# Side-chain swaps in a minibinder against a Bacillaceae YhcU family protein

Target, YhcU family protein: MKVLIASTMEQEEKITELIRQLKEEIFPRFFEMEELERMCEYGVLHLTESHFELFSTLRDAFQLIASLQTIISILETEEPASLPPHYQEMFERNTMILQEFDVSFPFFLSHFTNKKSHVSYLAYATPANTFLI

Starting binder: MSREELIELLEEYKEMYEELRKQLIKLMEKGPGVGGYEERLMKILRKMIENLIFQLLIKYAIAQHN

Backbone model:
Amino acid sequence: MKVLIASTMEQEEKITELIRQLKEEIFPRFFEMEELERMCEYGVLHLTESHFELFSTLRDAFQLIASLQTIISILETEEPASLPPHYQEMFERNTMILQEFDVSFPFFLSHFTNKKSHVSYLAYATPANTFLI
Amino acid sequence: MSREELIELLEEYKEMYEELRKQLIKLMEKGPGVGGYEERLMKILRKMIENLIFQLLIKYAIAQHN
Repeated sequence: MKVLIASTMEQEEKITELIRQLKEEIFPRFFEMEELERMCEYGVLHLTESHFELFSTLRDAFQLIASLQTIISILETEEPASLPPHYQEMFERNTMILQEFDVSFPFFLSHFTNKKSHVSYLAYATPANTFLI
Repeated sequence: MSREELIELLEEYKEMYEELRKQLIKLMEKGPGVGGYEERLMKILRKMIENLIFQLLIKYAIAQHN
């Protein structure tokens, strides 16, 4: 009981910090202030034409995409509570890769219970260092 | 926002991602000869990264919803 209550409050704090990092530290490198205000106001990200300077190479962008896609593919697996141990290791490894890009993703796999069963497995069979675009 | 509305939002983001991925592939098939190739690639990749981050946030919100 106490652990669950503390984890719930800690989880809300981590979401708030992730949103703050995105709005204040990450997205200003890609978007103008007006675009950021629109994202905050509607809660929906609108893609616009703007300058970008964040990634030093295309390789960094592809690596980040590959890690995000791997995390999402794991989360869309039908049986999240009984996932094989290598999926948990892949989840943790890829969240650590996000931290290398200063994206703090402070969630455990168990925080994302998937109740619908029809999940595509197209991306999860590939090692994390392989790009799936 | 209701759980069903979050699920619909997630599906909209997934559809947008697939359209961005198709645009990326089409640009890559044209190759470096098009004007502003690297800048155009990065623009699409940035939108894809942003989209995936929001998909994760939406999935978290769905998982935490009553």

Nothing here was measured: the structures and the effects on binding are a prediction model's estimates, presumably sensible ones.

## Step 1: p.Leu52Gly + p.Ile53His

Predicted binding was far weaker with this pair than with the starting design, which remained the baseline. In the binder's second helix, Leu52 had rested against target Ile65, Leu68, Gln69 and Ile72, and Ile53 against target Leu68. The variant could not be placed reliably. Removing one nonpolar side chain and making its neighbour polar probably spoiled this patch, though their effects were not separated.

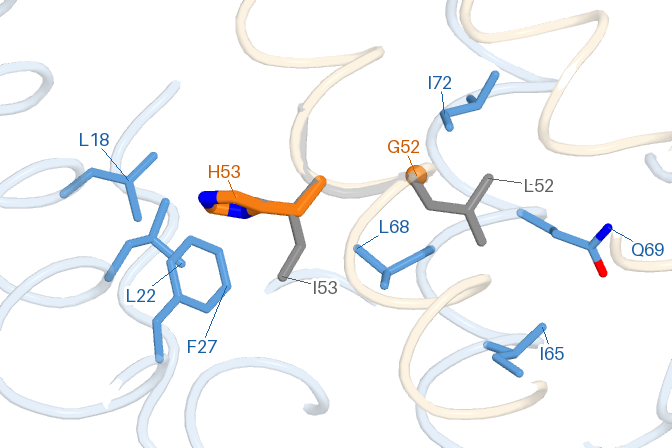
Swaps p.Leu52Gly + p.Ile53His on the baseline pose near target Ile65, Leu68 and Ile72, with old side chains gray, new ones orange and target residues blue. The close-ups each come from a single predicted structure, whose polar contacts are dashed; a bond that most other predictions lack is treated as absent in the text.

## Step 2: p.Met42Ile

Computed binding hardly moved, and the swap was not kept. Binder Met42 had reached target Phe55, Thr57, Leu58 and Ala61, whereas the shorter isoleucine met only Leu58. The binder shifted and its Arg46 picked up target Phe55, perhaps offsetting the loss.

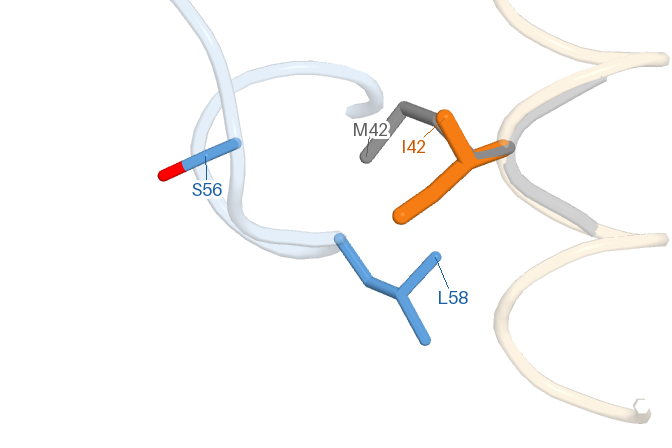
Swap p.Met42Ile near target Ser56 and Leu58, with the old binder overlaid on the new pose.

## Step 3: p.Leu52His

This variant was predicted to bind much more weakly and was dropped. No dependable pose emerged. Histidine's flat, polar ring likely made a poor substitute for leucine among target Ile65, Leu68 and Ile72, whose side chains offer no hydrogen bonds.

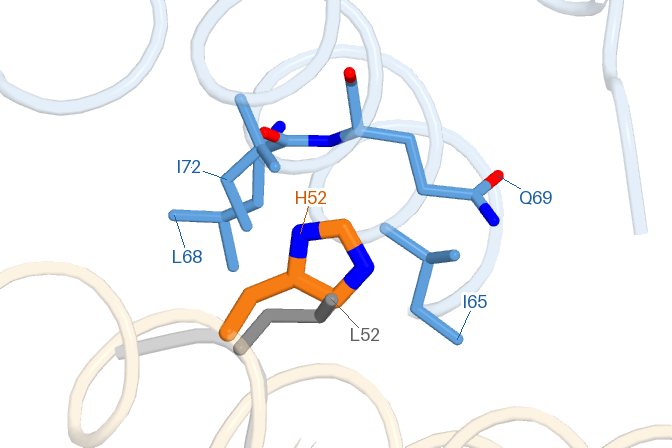
Swap p.Leu52His on the baseline pose beside target Ile65, Leu68, Gln69 and Ile72.

## Step 4: p.Tyr60Glu

Computed binding went down sharply, so tyrosine stayed. Binder Tyr60 had nestled against target Phe107, His111 and Phe112; with glutamate, the binder's placement became uncertain. Burying a carboxylate among those rings would presumably cost both hydration and aromatic packing.

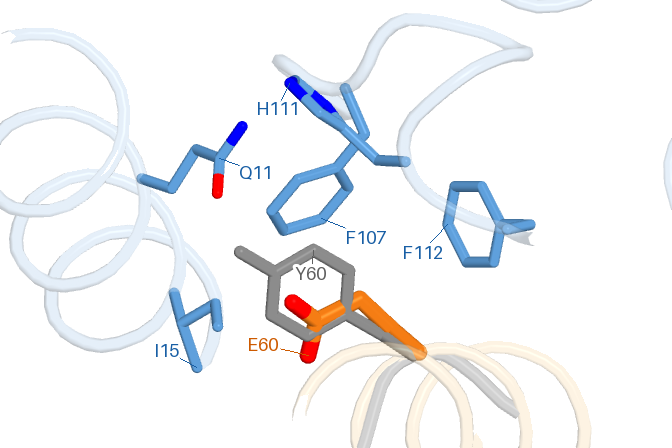
Swap p.Tyr60Glu on the baseline pose near target Phe107, His111 and Phe112.

## Step 5: p.Leu52Val

Valine was computed to be highly unfavorable and was rejected. Although still nonpolar, it gave no trustworthy pose. Together with the glycine and histidine variants, this suggested that binder position 52 needed leucine's reach and shape to span target Ile65 to Ile72. Valine is also less suited to a helix.

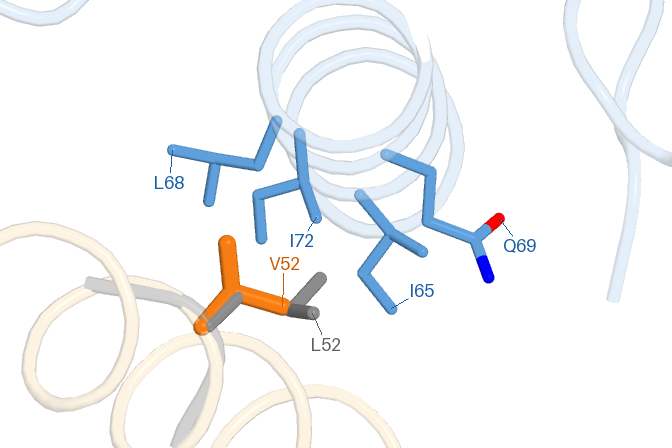
Swap p.Leu52Val on the baseline pose facing target Ile65, Leu68, Gln69 and Ile72.

## Step 6: p.Glu50Arg

Arginine was predicted to strengthen binding, and this variant became the baseline. Binder Glu50 had only grazed target Leu47. Arg50 formed a salt bridge with target Glu12 and lay against Phe52, so both its positive tip and its long stem plausibly helped. The pose shifted, bringing binder Leu9 onto target Lys14 and binder Ile53 onto target Phe52.

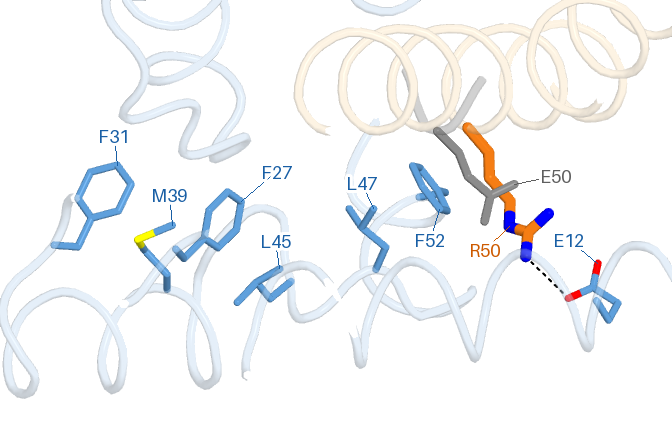
Swap p.Glu50Arg among target Glu12, Leu47 and Phe52.

## Step 7: p.Leu56Ile + p.Tyr60Phe

Together these swaps made predicted binding far weaker, and the baseline stood. Binder Leu56 had contacted target Ile71, Ile72 and Phe105, while binder Tyr60 sat among target Ile26, Phe27, Phe107, His111 and Phe112. The variant had no convincing pose. Altered branching, the missing hydroxyl or both could have been responsible.

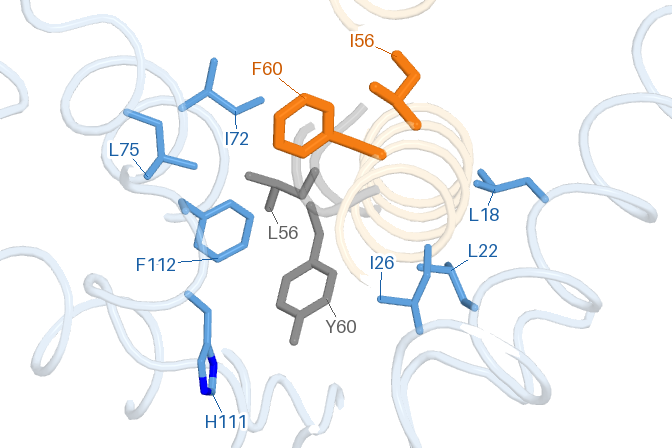
Swaps p.Leu56Ile + p.Tyr60Phe on the baseline pose near target Ile26, Ile72, His111 and Phe112.

## Step 8: p.Leu9Asp

Computed binding fell steeply, and the swap was discarded. Leu9, in the binder's first helix, had leaned on target Lys14. Aspartate might have paired with that lysine, but it held no consistent contact and the binder sat differently. The useful interaction may have been with lysine's hydrocarbon stem.

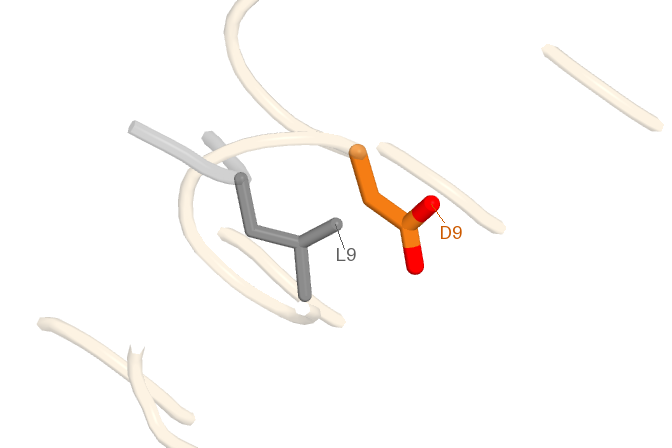
Swap p.Leu9Asp, with the old binder overlaid on the new pose.

## Step 9: p.Phe54Ile

The variant was predicted to bind much more tightly and became the baseline, retaining Arg50. Binder Ile54 touched target Ile15 and Leu47 just as phenylalanine had, so its partners did not explain the gain. The smaller side chain may have let the first helix settle closer: binder Met1, Tyr13 and Leu20 gained contacts with target Lys14, Gln11 and Ile5, respectively.

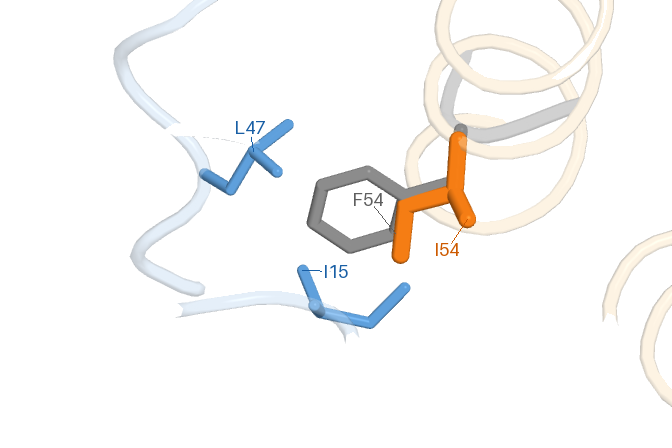
Swap p.Phe54Ile beside target Ile15 and Leu47.

## Step 10: p.Leu20Phe

This swap was computed to be strongly unfavorable and was set aside. Binder Leu20 had pressed against target Ile5, and the variant could not be positioned with confidence. A larger, rigid ring may have crowded that target loop.

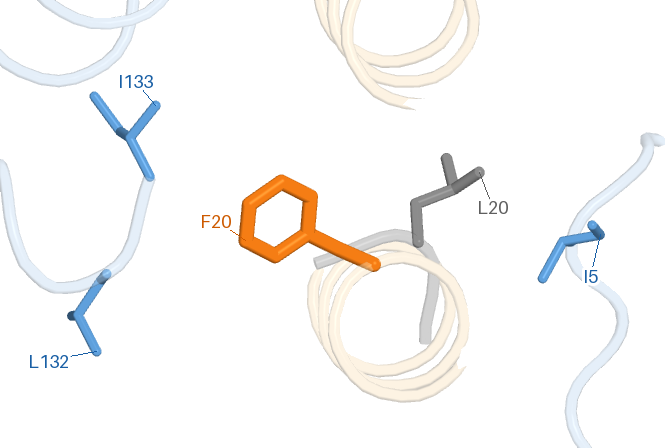
Swap p.Leu20Phe on the baseline pose near target Ile5, Leu132 and Ile133.

## Step 11: p.Lys22Glu + p.Leu56Ile

Computed binding went up, and both swaps joined the baseline. Binder position 22 had no lasting target contact before or after. Binder Ile56 kept target Ile71, Ile72 and Phe105 and added Phe112. Elsewhere, binder Met16 gained target Ile5 and binder Gln23 engaged target Leu4 and the Ile5 backbone, while binder Met28 lost target Phe62. Neither swap could be credited alone, but tolerance of Ile56 here pointed to p.Tyr60Phe as the likelier problem in step 7.

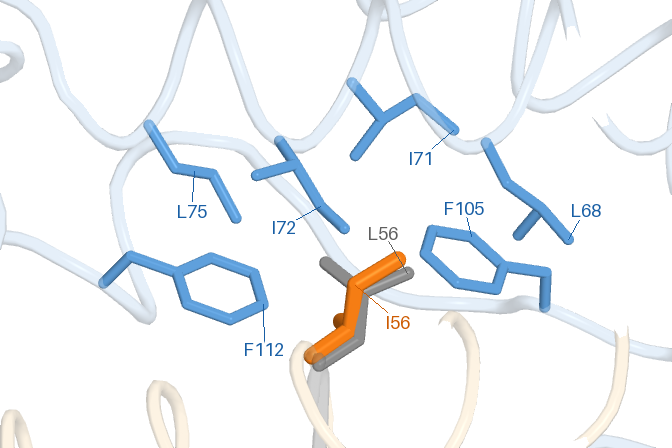
Swap p.Leu56Ile among target Ile71, Ile72, Phe105 and Phe112.

## Step 12: p.Glu11Asn + p.Tyr60Phe

The pair was predicted to weaken binding greatly and was not adopted. No reliable pose remained. Binder Glu11 had lacked a regular partner, whereas Tyr60 had filled the target's aromatic cluster and hydrogen-bonded to its His111. Phenylalanine lacks the hydroxyl for such a bond, making it the likelier cause, although it was never tested alone.

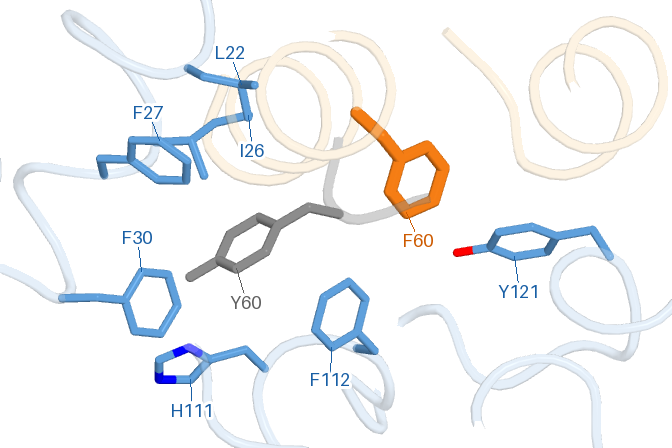
Swap p.Tyr60Phe on the baseline pose among target Phe27, Phe30, His111 and Phe112.

## Step 13: p.Ala63Leu

Predicted binding was much weaker, so alanine stayed. Binder Ala63 had touched target Phe112, its backbone hydrogen-bonding to target Ser117. Leucine reached target Pro80 as well as Phe112, but in a different pose without that bond. Its bulk probably prevented the original close approach.

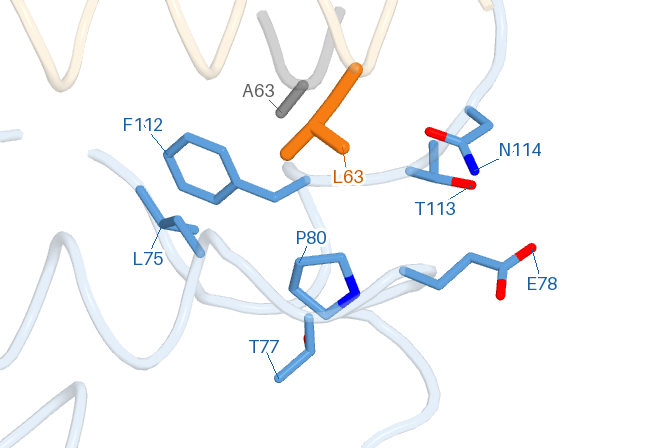
Swap p.Ala63Leu near target Pro80 and Phe112, with the old binder overlaid on the new pose.

## Step 14: p.Tyr17Val + p.Met42Phe

Computed binding stayed about level, and neither swap was kept. Binder Val17 lost tyrosine's packing and hydrogen bond with target Gln69. Binder Phe42 retained target Thr57 and Leu58, trading Ala61 for Ser56, and binder Met28 regained target Phe62. Either both positions were tolerant or opposing effects cancelled.

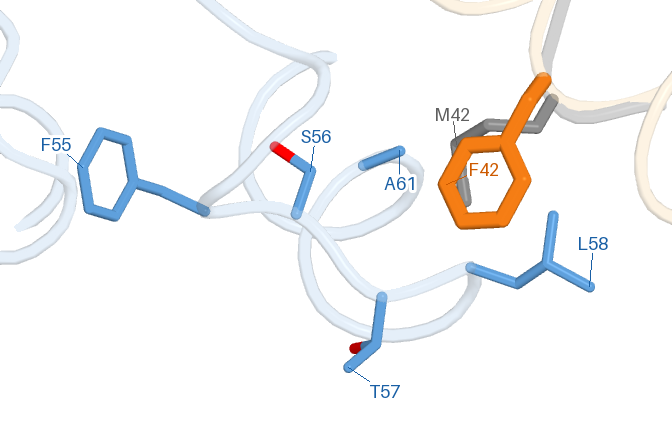
Swap p.Met42Phe beside target Ser56, Thr57, Leu58 and Ala61.

## Step 15: p.Leu57Ile

Isoleucine was computed to be unfavorable, leaving the baseline unchanged. Binder Leu57 had fitted against target Leu22, Val44, Leu45 and Phe107, but Ile57 merely skimmed that pocket. Branching nearer the backbone apparently filled it less well, and new contacts elsewhere with target Ile15 and Leu18 did not compensate.

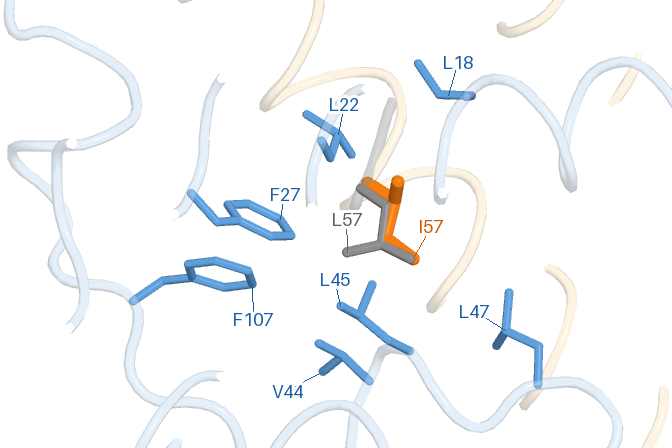
Swap p.Leu57Ile among target Leu22, Val44, Leu45 and Phe107.

## Step 16: p.Leu24Pro

Computed binding dropped a long way, and proline was rejected. Binder Leu24 had only brushed target Phe62 and Ile133, yet the variant lacked a credible pose. Proline cannot donate a backbone hydrogen bond and probably disrupted the binder's first helix.

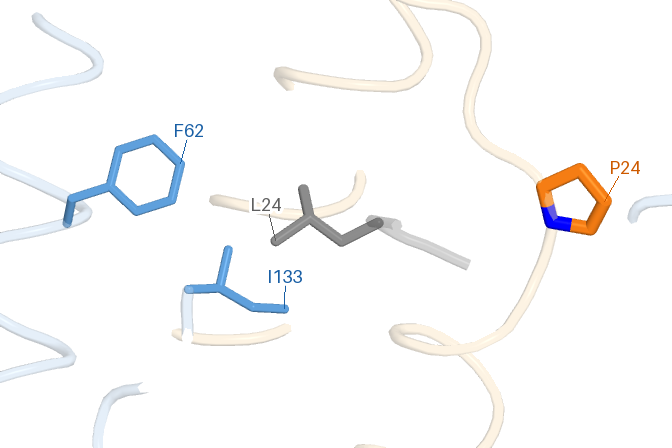
Swap p.Leu24Pro on the baseline pose near target Phe62 and Ile133.

## Step 17: p.Ile53Leu

Predicted binding was essentially unchanged, and isoleucine stayed. Binder Leu53 kept target Leu47, Phe52 and Leu68 but lost Val44, and binder Gln23 lost its bond to the target's Ile5 backbone. This site seemed less particular about branching than position 57.

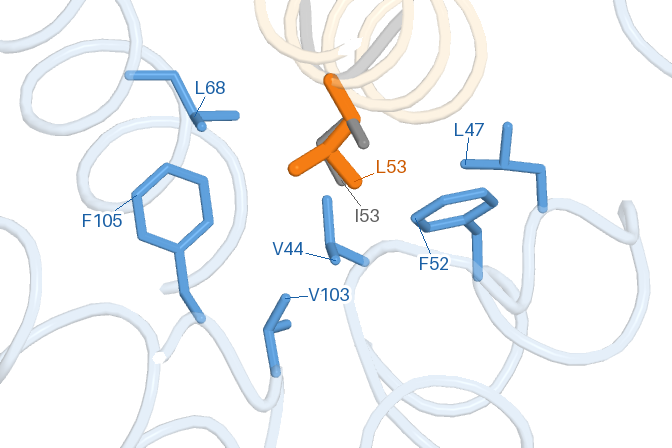
Swap p.Ile53Leu among target Val44, Leu47, Phe52 and Leu68.

## Step 18: p.Gln23Met + p.Asn66Ser

This variant was predicted to bind far more weakly and was dropped. Its placement was unresolved. Binder Gln23 had hydrogen-bonded to the backbone of target Val3 and Ile5, a role methionine is poorly equipped for. The binder's terminal Asn66 had scarcely reached target Lys116, so losing glutamine was the more plausible cause, though not an isolated one.

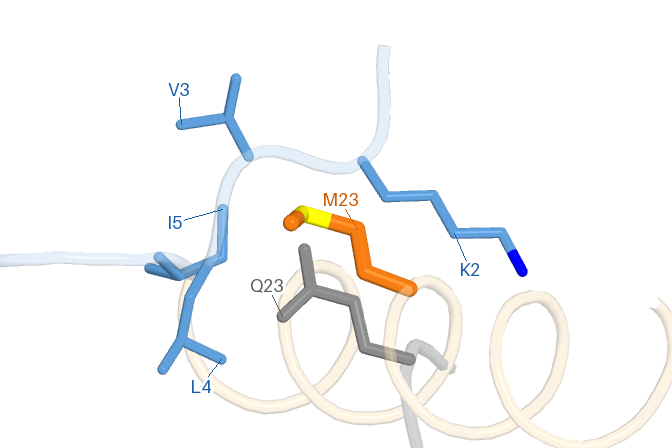
Swap p.Gln23Met on the baseline pose beside target Val3, Leu4 and Ile5.

## The resulting design: p.Lys22Glu + p.Glu50Arg + p.Phe54Ile + p.Leu56Ile

The baseline from step 11 ranked best overall, with predicted binding far stronger than the starting design's.

Final binder: MSREELIELLEEYKEMYEELREQLIKLMEKGPGVGGYEERLMKILRKMIRNLIIQILIKYAIAQHN

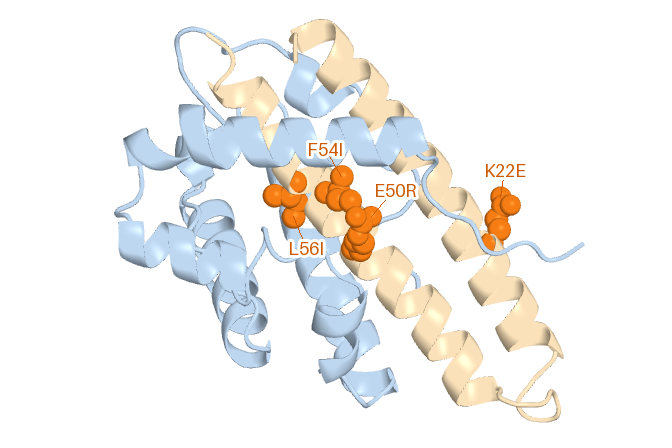
The final complex, with the target pale blue, the binder pale orange and side chains differing from the start as orange spheres.

The predictions favored a closely fitted nonpolar face on the binder's second helix: leucine at 52 and 57, isoleucine rather than phenylalanine at 54, and either leucine or isoleucine at 53 and 56. They also favored Arg50 opposite target Glu12, Tyr60 with its hydroxyl in the target's aromatic cluster, and a small Ala63. On the first helix, they favored Leu9 against target Lys14, Leu20 against target Ile5 and, probably, Gln23 bonding to the target backbone. Binder position 42 appeared to accept several nonpolar shapes.

The swaps to avoid, by these predictions, were polar or charged side chains at binder packing positions 9, 52 and 60, shorter reach or earlier branching at 52 and 57, extra bulk at 20 and 63, and proline within the first helix.